Researcher: The site on immunity protein Imm1, from Pseudonocardiaceae, poses a mixed chemical problem. Its strands expose aromatic and aliphatic side chains beside loops carrying both acids and bases, so an antibody has to cover greasy surface while finding partners for the polar groups it buries.

The target sequence is: MTVGYVLDVAYRHGQPVTHLRTDADVDAFVDLLLDPDLDPRYRAATAYAVDERTDTEGLKHELLIGVNPATGRGAVRYTGDEGTWYIAGGDVDPVGAVVFPYFGVPAEFPADAEVPVDLVRRALRGLLAGCGARPEADGLVWVETD

The starting antibody Fv, with each chain numbered sequentially, is: VH: QVQLKESGPGLVAPSQSLSITCTVSGFELLFDFVNWVRQPPGKGLEWLGMILNNGQTLYNSALKSRLSISKDNSKSQVFLKMNSLHTDDTARYYCARNDDDYMAYWGQGTTLTVSS VL: DIQMTQSPASLSASVGETVTITCRASGNVDEYFAWYQQKQGKSPQLLVYYADRLADGVPSRFSGSGSGTQYSLKINSLQPEDFGSYYCQHGGWYLYTFGGGTKLEIK

Computed backbone of the complex, before any changes:
């Protein structure tokens, strides 16, 4: 029983930090970002796994996610003490840009980083279950960024 | 309650560098943005740049080559550095927190005079 | 970068008059648009956000309007405390930009 760990998520201005405590909370949050009625500036988020009993000071990891409600696709980047990685998707963006609005500011990912949104959900769930370690789950192929 | 307070050197010689600190309270820098805005005497407001909660920075394109914004989340401080000062950089410098895309919370500002 | 053209640069009016200040953006800003009031010696204060919504505590004699590239701030029945400077600002996408300002003076 992993008591006390939550995901603290930043995705929009001036609001209380969003707390995701369960896999169901993760799925509801991703569904929120996919809602076409959500302000289009808010299509990316940063997430941190924190123990609610301790200070957030000194966090050493970050998960950046993005989603596109029109395509049902997204991207994932993990930064930890040892480096930065993204989830490699299938090939091919003939335009070459994988970008999601993070507070209305472009969050850019490598050209091969676009994945089905189900992998975004798995990455977030894995971050929570692993208490901030780089997520490990079926279909997650991590590539170190340079 | 949200508060921001700027502190800086007051008077600086041309060609030197400016460093101003914004100390914040009532919110966490890991989850919110801070802007820098200046106002020359008798003139309008000029947005200088911002630092996002994740450390990403955006700058006014006209000033980008001379500006650097950084922060220390644990000290609740945001830093503005500007190089190669000239007298046109004389202004009151503000930090301000976003509420959505709008600056609802402003510091009182600190005056910089660039004079030989 | 979006450029903002604010007019007039200065305006003299009497208490009780109605005044309008305008801003034109060089491109569509999709109502991500705000107005600020700055009294002499003070920090700017948010007056209107999202083009037409009043910030908390702002009197109903203020109103914002506009869409696309054209935005206006209207002040009905001007009061002595309304004199000062007014600035428009776009946001939402990319970089922020302020208009040049309007100095509203008592006649």
């Amino acid at each position: 029983m992993t008591v006390g760990y939550v995901l603290d998520v930043a995705y929009r201005h001036g609001q209380p930090v969003t707390h995701l405590r369960t896999d169901a909370d993760v799925d509801a949050f991703v569904d929120l970002l996919l809602d076409p009625d959500l302000d289009p500036r808010y299509r990316a988020a940063t997430a941190y796994a924190v123990d609610e009993r301790t200070d957030t000071e000194g966090l050493k990891h970050e998960l950046l996610i993005g989603v596109n409600p029109a395509t049902g696709r997204g991207a994932v980047r993990y930064t930890g003490d040892e480096g930065t990685w993204y989830i490699a998707g299938g090939d091919v963006d003939p335009v070459g840009a994988v970008v999601f609005p993070y507070f209305g500011v472009p969050a850019e990912f490598p050209a091969d980083a676009e994945v089905p949104v189900d992998l975004v959900r798995r990455a977030l769930r894995g971050l929570l279950a692993g208490c901030g370690a780089r997520p490990e789950a079926d279909g997650l192929v991590w590539v170190e960024t340079d | 309650q949200v508060q921001l307070k700027e502190s800086g050197p007051g008077l600086v010689a041309p060609s030197q560098s400016l460093s101003i600190t914004c100390t914040v309270s009532g919110f966490e820098l890991l989850f919110d943005f801070v802007n820098w805005v200046r106002q020359p005497p008798g003139k309008g407001l000029e947005w200088l740049g911002m630092i996002l909660n994740n450390g990403q920075t955006l700058y006014n394109s006209a000033l980008k080559s001379r500006l650097s914004i950084s922060k220390d989340n644990s000290k609740s401080q945001v830093f503005l550095k500007m190089n190669s000062l000239h007298t046109d950089d004389t202004a009151r410098y503000y930090c301000a927190r976003n509420d959505d895309d709008y600056m609802a919370y402003w510091g009182q500002g600190t005056t910089l005079t660039v004079s030989s | 970068d979006i450029q903002m053209t604010q007019s007039p640069a200065s305006l003299s009016a009497s208490v009780g008059e109605t005044v309008t200040i305008t801003c034109r953006a060089s491109g569509n800003v999709d109502e991500y648009f705000a107005w600020y009031q700055q009294k002499q010696g003070k920090s700017p204060q948010l007056l209107v956000y999202y083009a037409d919504r009043l910030a908390d505590g702002v009197p109903s004699r203020f109103s914002g309007s506009g869409s696309g590239t054209q935005y206006s701030l209207k002040i009905n029945s001007l009061q002595p405390e309304d004199f000062g400077s007014y600035y428009c600002q776009h946001g939402g996408w990319y970089l922020y930009t302020f208009g040049g300002g309007t100095k509203l003076e008592i006649k």

Modeller: All the structures here are predictions, and every effect on binding is computed from their interfaces rather than measured.

Researcher: Take leucine in place of heavy-chain Asn54, which rests against target Tyr102. Is predicted binding impaired by that edit?

Modeller: Yes, severely impaired. The variant has no reliable pose, so its contacts are unknown. Leucine is close to asparagine in size, which suggests that the amide's polarity or asparagine's backbone preferences matter in this loop.

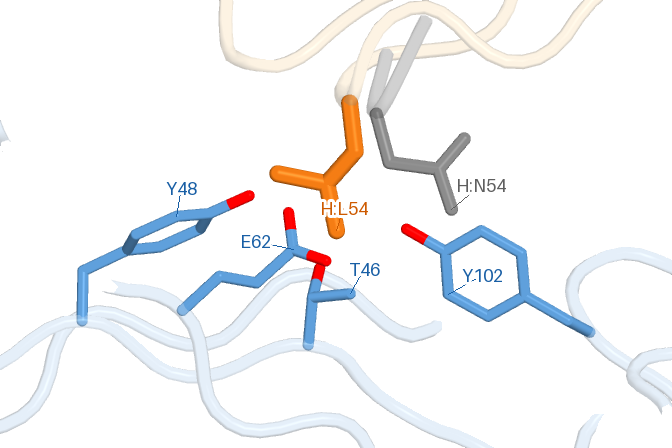
Leucine in place of heavy-chain Asn54, laid onto the earlier pose, with the old side chain gray, the new one orange and target Thr46, Tyr48, Glu62 and Tyr102 blue. These views use one predicted model apiece and draw its polar contacts as dashes; the text goes by what most predictions agree on, which may be fewer bonds.

Researcher: Next come isoleucine in place of heavy-chain Leu52, which contacts target Tyr102 and Val105, and glutamine in place of heavy-chain Asn53, which hydrogen-bonds to that tyrosine. Is this variant expected to bind worse?

Modeller: Yes, far worse, with no dependable placement on the target. Both edits conserve chemistry, so the loop may be sensitive to branching or length, though their effects cannot be separated.

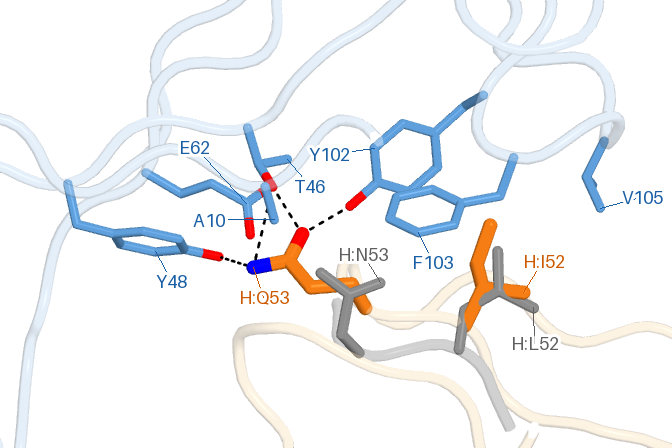
Isoleucine and glutamine in place of heavy-chain Leu52 and Asn53, with target Tyr102, Phe103 and Val105.

Researcher: Light-chain Gly92 grazes target Arg41, Phe103 and Gly104. Could you estimate whether aspartate in its place strengthens, weakens or preserves binding?

Modeller: Weakens, by this estimate, and the pose is uncertain. An acid near arginine looks attractive, but there may be little room for a side chain, or the loop may need glycine's flexibility.

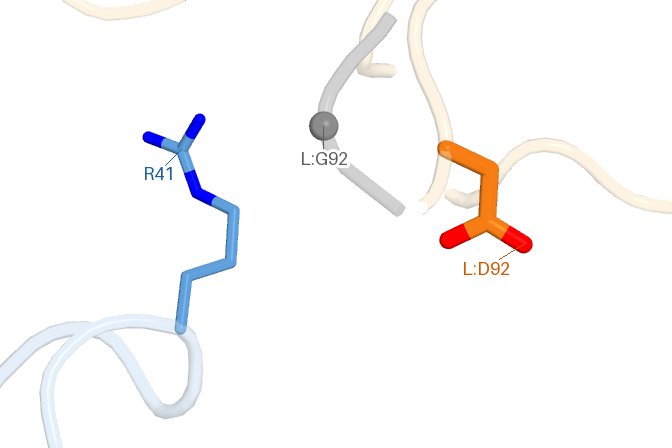
Aspartate in place of light-chain Gly92, laid onto the earlier pose, with target Arg41.

Researcher: Light-chain Tyr32 hydrogen-bonds to target Asp39 and lies against target Arg41. Is modelled binding impaired by leucine in its place?

Modeller: Yes, greatly, and no trustworthy complex emerges. Leucine offers neither a hydroxyl for the acid nor a flat ring for the arginine, and either loss could matter.

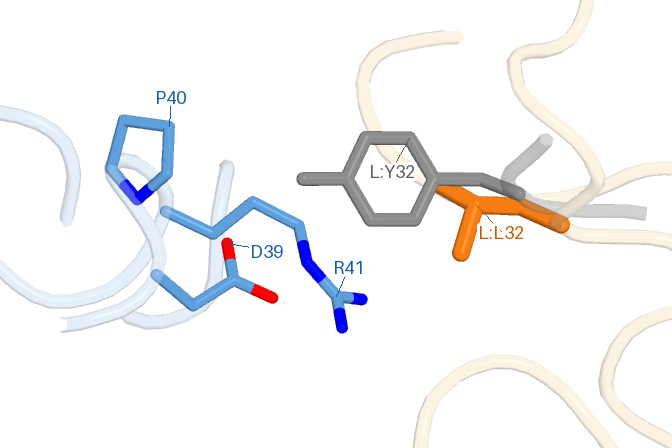
Leucine in place of light-chain Tyr32, with target Asp39, Pro40 and Arg41.

Researcher: Consider glutamate in place of heavy-chain Asp99, which only brushes target Gly14. Is that variant predicted to bind worse?

Modeller: No, about equally. Glutamate makes the same marginal contact, so the extra length probably matters little at this edge. The starting sequence remains the best design so far.

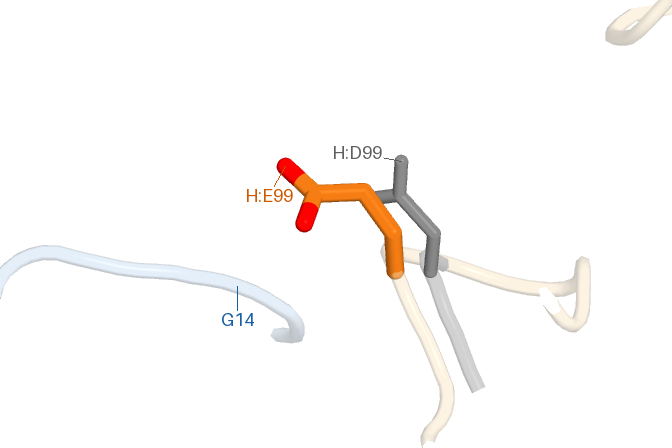
Glutamate in place of heavy-chain Asp99, with target Gly14.

Researcher: What is your best estimate for serine in place of heavy-chain Asn54, the residue against target Tyr102: is binding strengthened, weakened or preserved?

Modeller: Weakened sharply, by this estimate, with no pose firm enough to interpret. Since leucine also fares badly, neither polarity nor size alone seems sufficient. Asparagine may supply a particular combination of shape and hydrogen bonding.

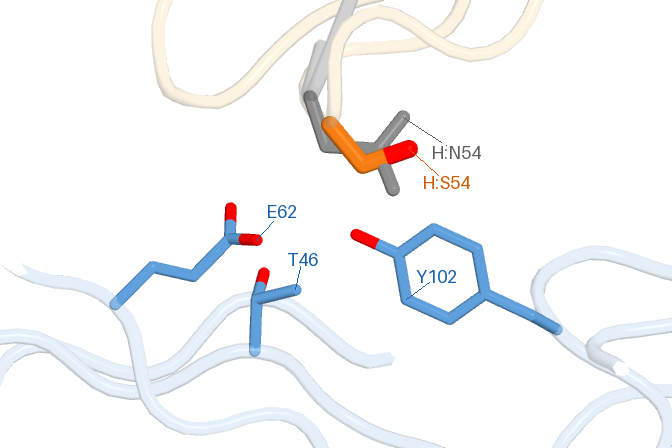
Serine in place of heavy-chain Asn54, with target Thr46, Glu62 and Tyr102.

Researcher: Light-chain Tyr94 leans on target Pro106. Is predicted binding impaired by glutamate in its place?

Modeller: Not at all; it's enhanced, and this becomes the best design so far. Glutamate keeps the proline contact and adds a backbone-to-backbone hydrogen bond with target Gly104. Heavy-chain Asp32 gains a hydrogen bond to target His13, while heavy-chain Asp100 loses its bond and packing there and its salt bridge to target Arg41. The new backbone bond needs no carboxylate, so the benefit may come from the antibody settling differently.

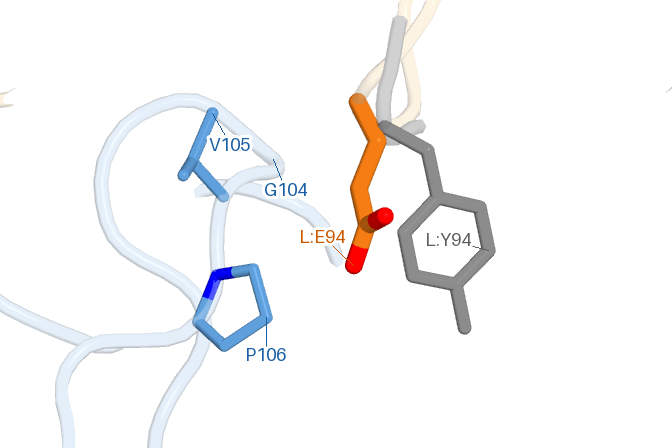
Glutamate in place of light-chain Tyr94, with target Gly104, Val105 and Pro106.

Researcher: On that background, take tyrosine in place of heavy-chain Phe31 and serine in place of light-chain Gly91. The phenylalanine covers target Asp8, Val9, Ala10, Val17 and Tyr48; the glycine has no consistent contact. Is this variant expected to bind worse?

Modeller: No, about equally, so the pair is not kept. Tyrosine hydrogen-bonds to target Asp8 and retains packing there and on target Val17 and Tyr48, while serine skims target Arg41. The new bond may be offset by lost packing or by the serine.

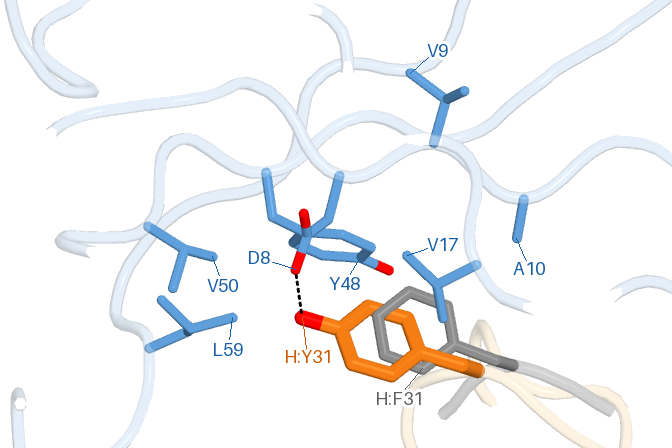
Tyrosine in place of heavy-chain Phe31, with target Asp8, Val9, Ala10, Val17 and Tyr48.

Researcher: Now tyrosine in place of heavy-chain Asn53, with arginine in place of light-chain Glu94. The asparagine bonds to target Tyr102 and nestles against it and Phe103; the glutamate meets target Gly104 and Pro106. Would you estimate that the pair strengthens, weakens or preserves binding?

Modeller: Weakens it greatly, by this estimate, leaving the pose unresolved. A large ring could crowd the target's aromatics, or the charge reversal could be unfavorable. Neither edit can be singled out.

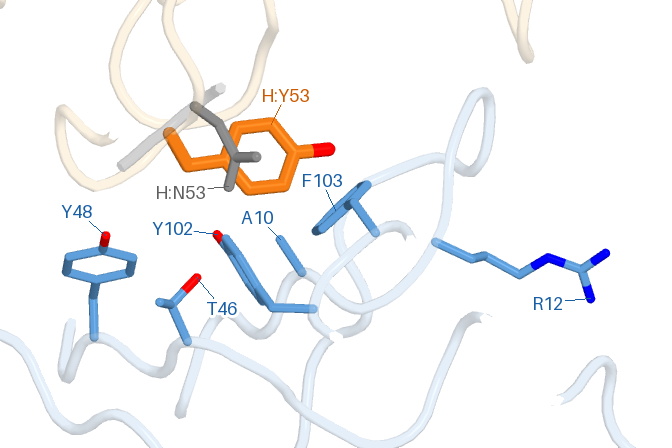
Tyrosine in place of heavy-chain Asn53, with target Tyr48, Tyr102 and Phe103.

Researcher: Is computed binding impaired by phenylalanine in place of heavy-chain Asn54, which still touches target Tyr102?

Modeller: Yes, impaired. The ring contacts target Leu64, Tyr102 and Ala107, and a backbone hydrogen bond forms with target Arg77. Other contacts appear too, but heavy-chain Phe31 leaves target Asp8 and Ala10, and heavy-chain Asp32 loses its bond to target His13. Accommodating the ring seems to cost the neighboring loop its fit.

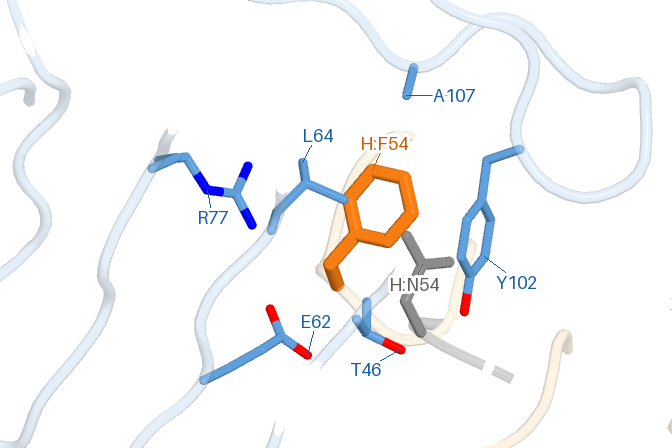
Phenylalanine in place of heavy-chain Asn54, with target Leu64, Arg77, Tyr102 and Ala107.

Researcher: Take tyrosine in place of heavy-chain Phe31 again, now with leucine in place of heavy-chain Thr57. The phenylalanine covers the target patch around Asp8 and Tyr48, while the threonine makes no lasting contact. Is this variant predicted to bind worse?

Modeller: No, better, and both edits enter the best design so far. Tyrosine hydrogen-bonds to target Asp8 and packs against it, Ala10, Val17 and Tyr48. Light-chain Tyr50 also reaches target Arg41. The leucine has no stable contact but could act indirectly. The hydroxyl suits an acid beside a greasy patch, yet the same bond accompanied no net gain earlier, so tyrosine alone cannot take the credit.

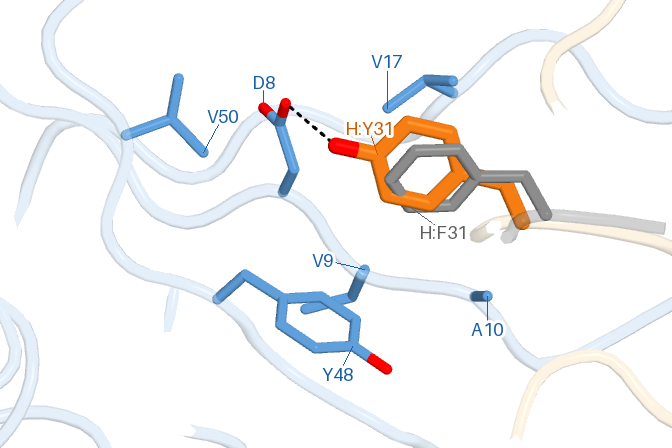
Tyrosine in place of heavy-chain Phe31, with target Asp8, Ala10, Val17, Tyr48 and Val50.

Researcher: Heavy-chain Leu58 sits against target Val105. Could you estimate whether alanine in its place strengthens, weakens or preserves binding?

Modeller: Strengthens, by this estimate, so alanine is carried forward. It has no regular contact itself. Elsewhere, heavy-chain Asp101 gains a salt bridge to target Arg41 and a hydrogen bond to target Tyr42, and light-chain Tyr32 packs against target Asp39, while light-chain Tyr50 leaves the arginine. Removing bulk may let the antibody sit better against that charged loop.

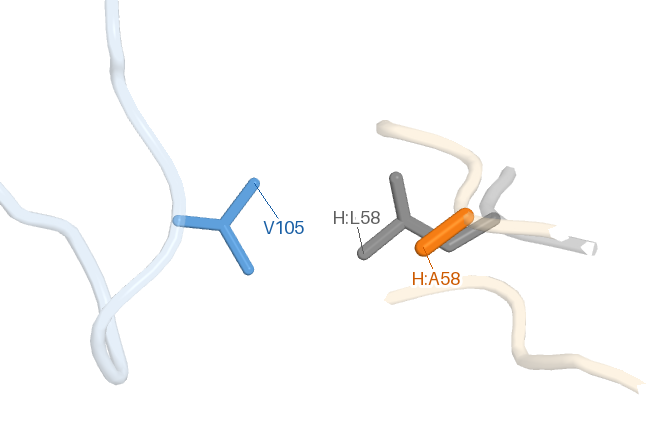
Alanine in place of heavy-chain Leu58, with target Val105.

Researcher: Heavy-chain Leu30 rests on target Tyr48. Is predicted binding impaired by valine in its place?

Modeller: Yes, heavily. Valine still touches that tyrosine and adds target Leu59, while heavy-chain Asn53 loses its packing against target Tyr102. Branching nearer the backbone might shift the loops, but the contacts do not explain so large a drop.

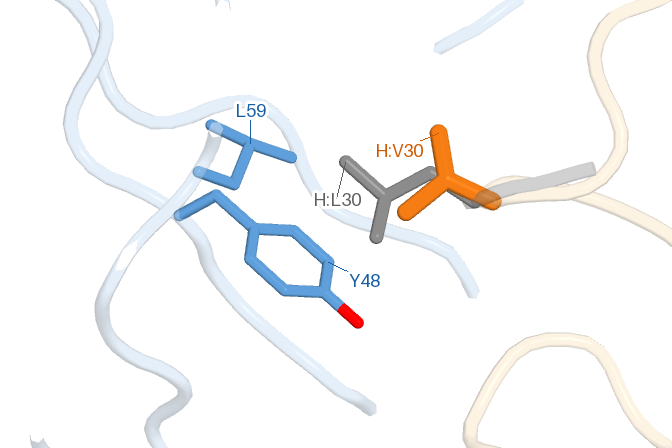
Valine in place of heavy-chain Leu30, with target Tyr48 and Leu59.

Researcher: Next are aspartate in place of light-chain Tyr32, which engages target Asp39 and Arg41, and lysine in place of light-chain Gly91, which now just reaches that arginine. Is this variant expected to bind worse?

Modeller: Yes, much worse, and it cannot be placed reliably. Each edit could bring like charges together, acid near acid and lysine near arginine. Losing the tyrosine might also suffice, given the earlier result with leucine.

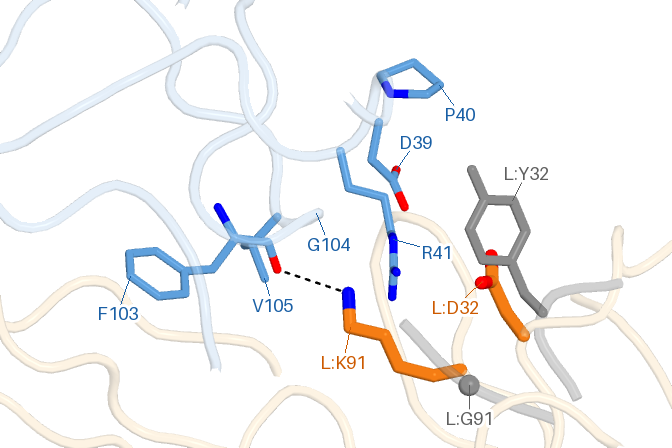
Aspartate and lysine in place of light-chain Tyr32 and Gly91, with target Asp39, Arg41 and Phe103.

Researcher: Heavy-chain Asn53 hydrogen-bonds to target Tyr102 and contacts both it and Phe103. By your estimate, does histidine in its place strengthen, weaken or preserve binding?

Modeller: Weakens it greatly, by this estimate, although histidine keeps those contacts. Heavy-chain Asp100 regains a backbone bond to target His13, but heavy-chain Leu30 loses target Tyr48 and heavy-chain Tyr31 loses target Asp8. The bulkier ring may keep its own partners while displacing the adjacent loop.

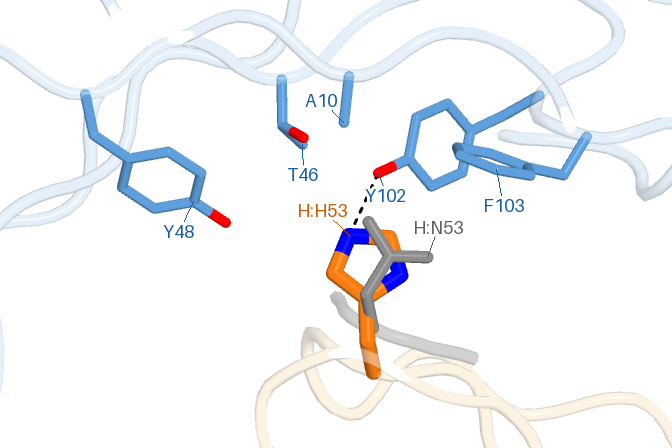
Histidine in place of heavy-chain Asn53, with target Tyr48, Tyr102 and Phe103.

Researcher: Consider proline in place of heavy-chain Leu52 and lysine in place of heavy-chain Asn54. Both old residues touch target Tyr102, and the leucine also meets target Val105. Is modelled binding impaired?

Modeller: Yes, impaired. Proline keeps only the tyrosine contact, while lysine lies against target Glu62 and Thr79, with a backbone hydrogen bond to the glutamate. Among other shifts, heavy-chain Asn53 bonds to target Arg77 instead of Tyr102 and leaves target Phe103. The pair appears to pull this loop away from its fit on the aromatics.

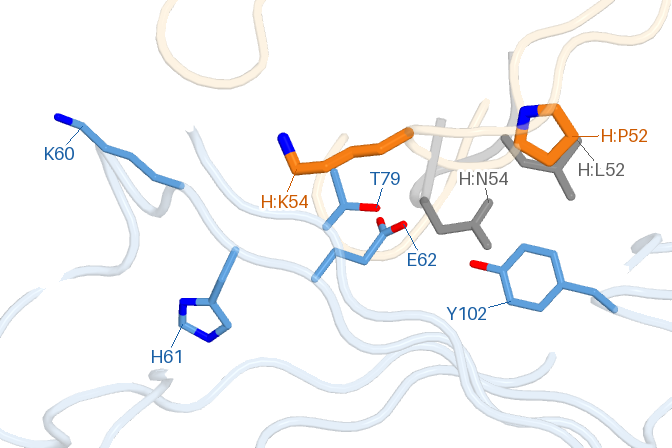
Proline and lysine in place of heavy-chain Leu52 and Asn54, with the old binder laid onto the new pose and target Glu62, Thr79 and Tyr102 shown.

Researcher: Heavy-chain Asp100 now has only glancing contact with target Arg12, His13 and Tyr42. Is the variant with arginine in its place predicted to bind worse?

Modeller: Yes, worse. Arginine merely brushes target His13, although light-chain Gly92 gains a backbone hydrogen bond to target Arg41. With target arginines nearby, an acid probably suits this position better even without close contact.

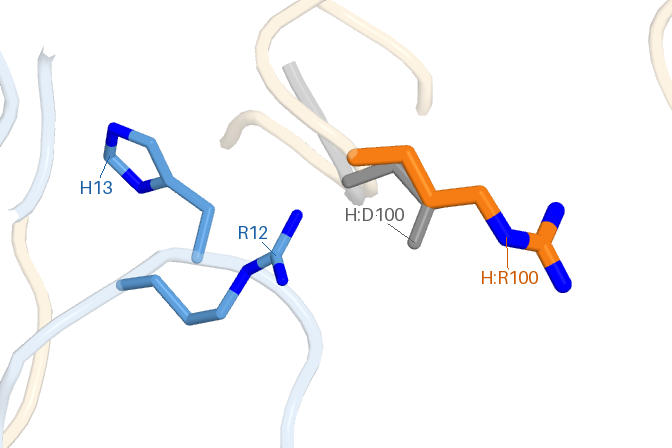
Arginine in place of heavy-chain Asp100, with target Arg12 and His13.

Researcher: Which design comes out best overall?

Modeller: The one with glutamate in place of light-chain Tyr94 and, in the heavy chain, tyrosine in place of Phe31, leucine in place of Thr57 and alanine in place of Leu58. It is predicted to bind far better than the start, with a confidently modelled interface.

Its sequence is: VH: QVQLKESGPGLVAPSQSLSITCTVSGFELLYDFVNWVRQPPGKGLEWLGMILNNGQLAYNSALKSRLSISKDNSKSQVFLKMNSLHTDDTARYYCARNDDDYMAYWGQGTTLTVSS VL: DIQMTQSPASLSASVGETVTITCRASGNVDEYFAWYQQKQGKSPQLLVYYADRLADGVPSRFSGSGSGTQYSLKINSLQPEDFGSYYCQHGGWELYTFGGGTKLEIK

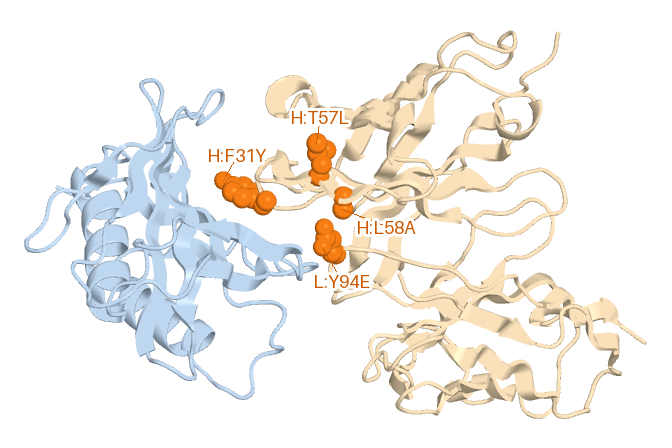
The whole final complex, with the target pale blue, the binder pale orange and side chains that differ from the start as orange spheres.

Researcher: What does this target want from a binder?

Modeller: The predictions favor closely fitted cover for its exposed strands. That means heavy-chain Leu30 on target Tyr48, an aromatic ring at heavy-chain position 31 over target Ala10 and Val17, and heavy-chain Leu52, Asn53 and Asn54 around target Tyr102. Heavy-chain Phe33 spans target His13 and Phe103, while heavy-chain Asp32 and Asn98 hydrogen-bond to the histidine, though no variant tests those residues.

At the target's charged loop, they favor light-chain Tyr32 against Asp39 and heavy-chain Asp101 paired with Arg41, with light-chain Trp93 packed alongside. Of those, only the tyrosine is tested. They also prefer glutamate to tyrosine at light-chain position 94, and alanine to leucine at heavy-chain position 58.

They argue against reshaping heavy-chain positions 30 and 52 to 54, even conservatively, against replacing light-chain Tyr32, and against aspartate at light-chain position 92 or arginine at heavy-chain position 100. Above all, they favor side chains that let the neighboring loops stay seated over those that merely add contacts of their own.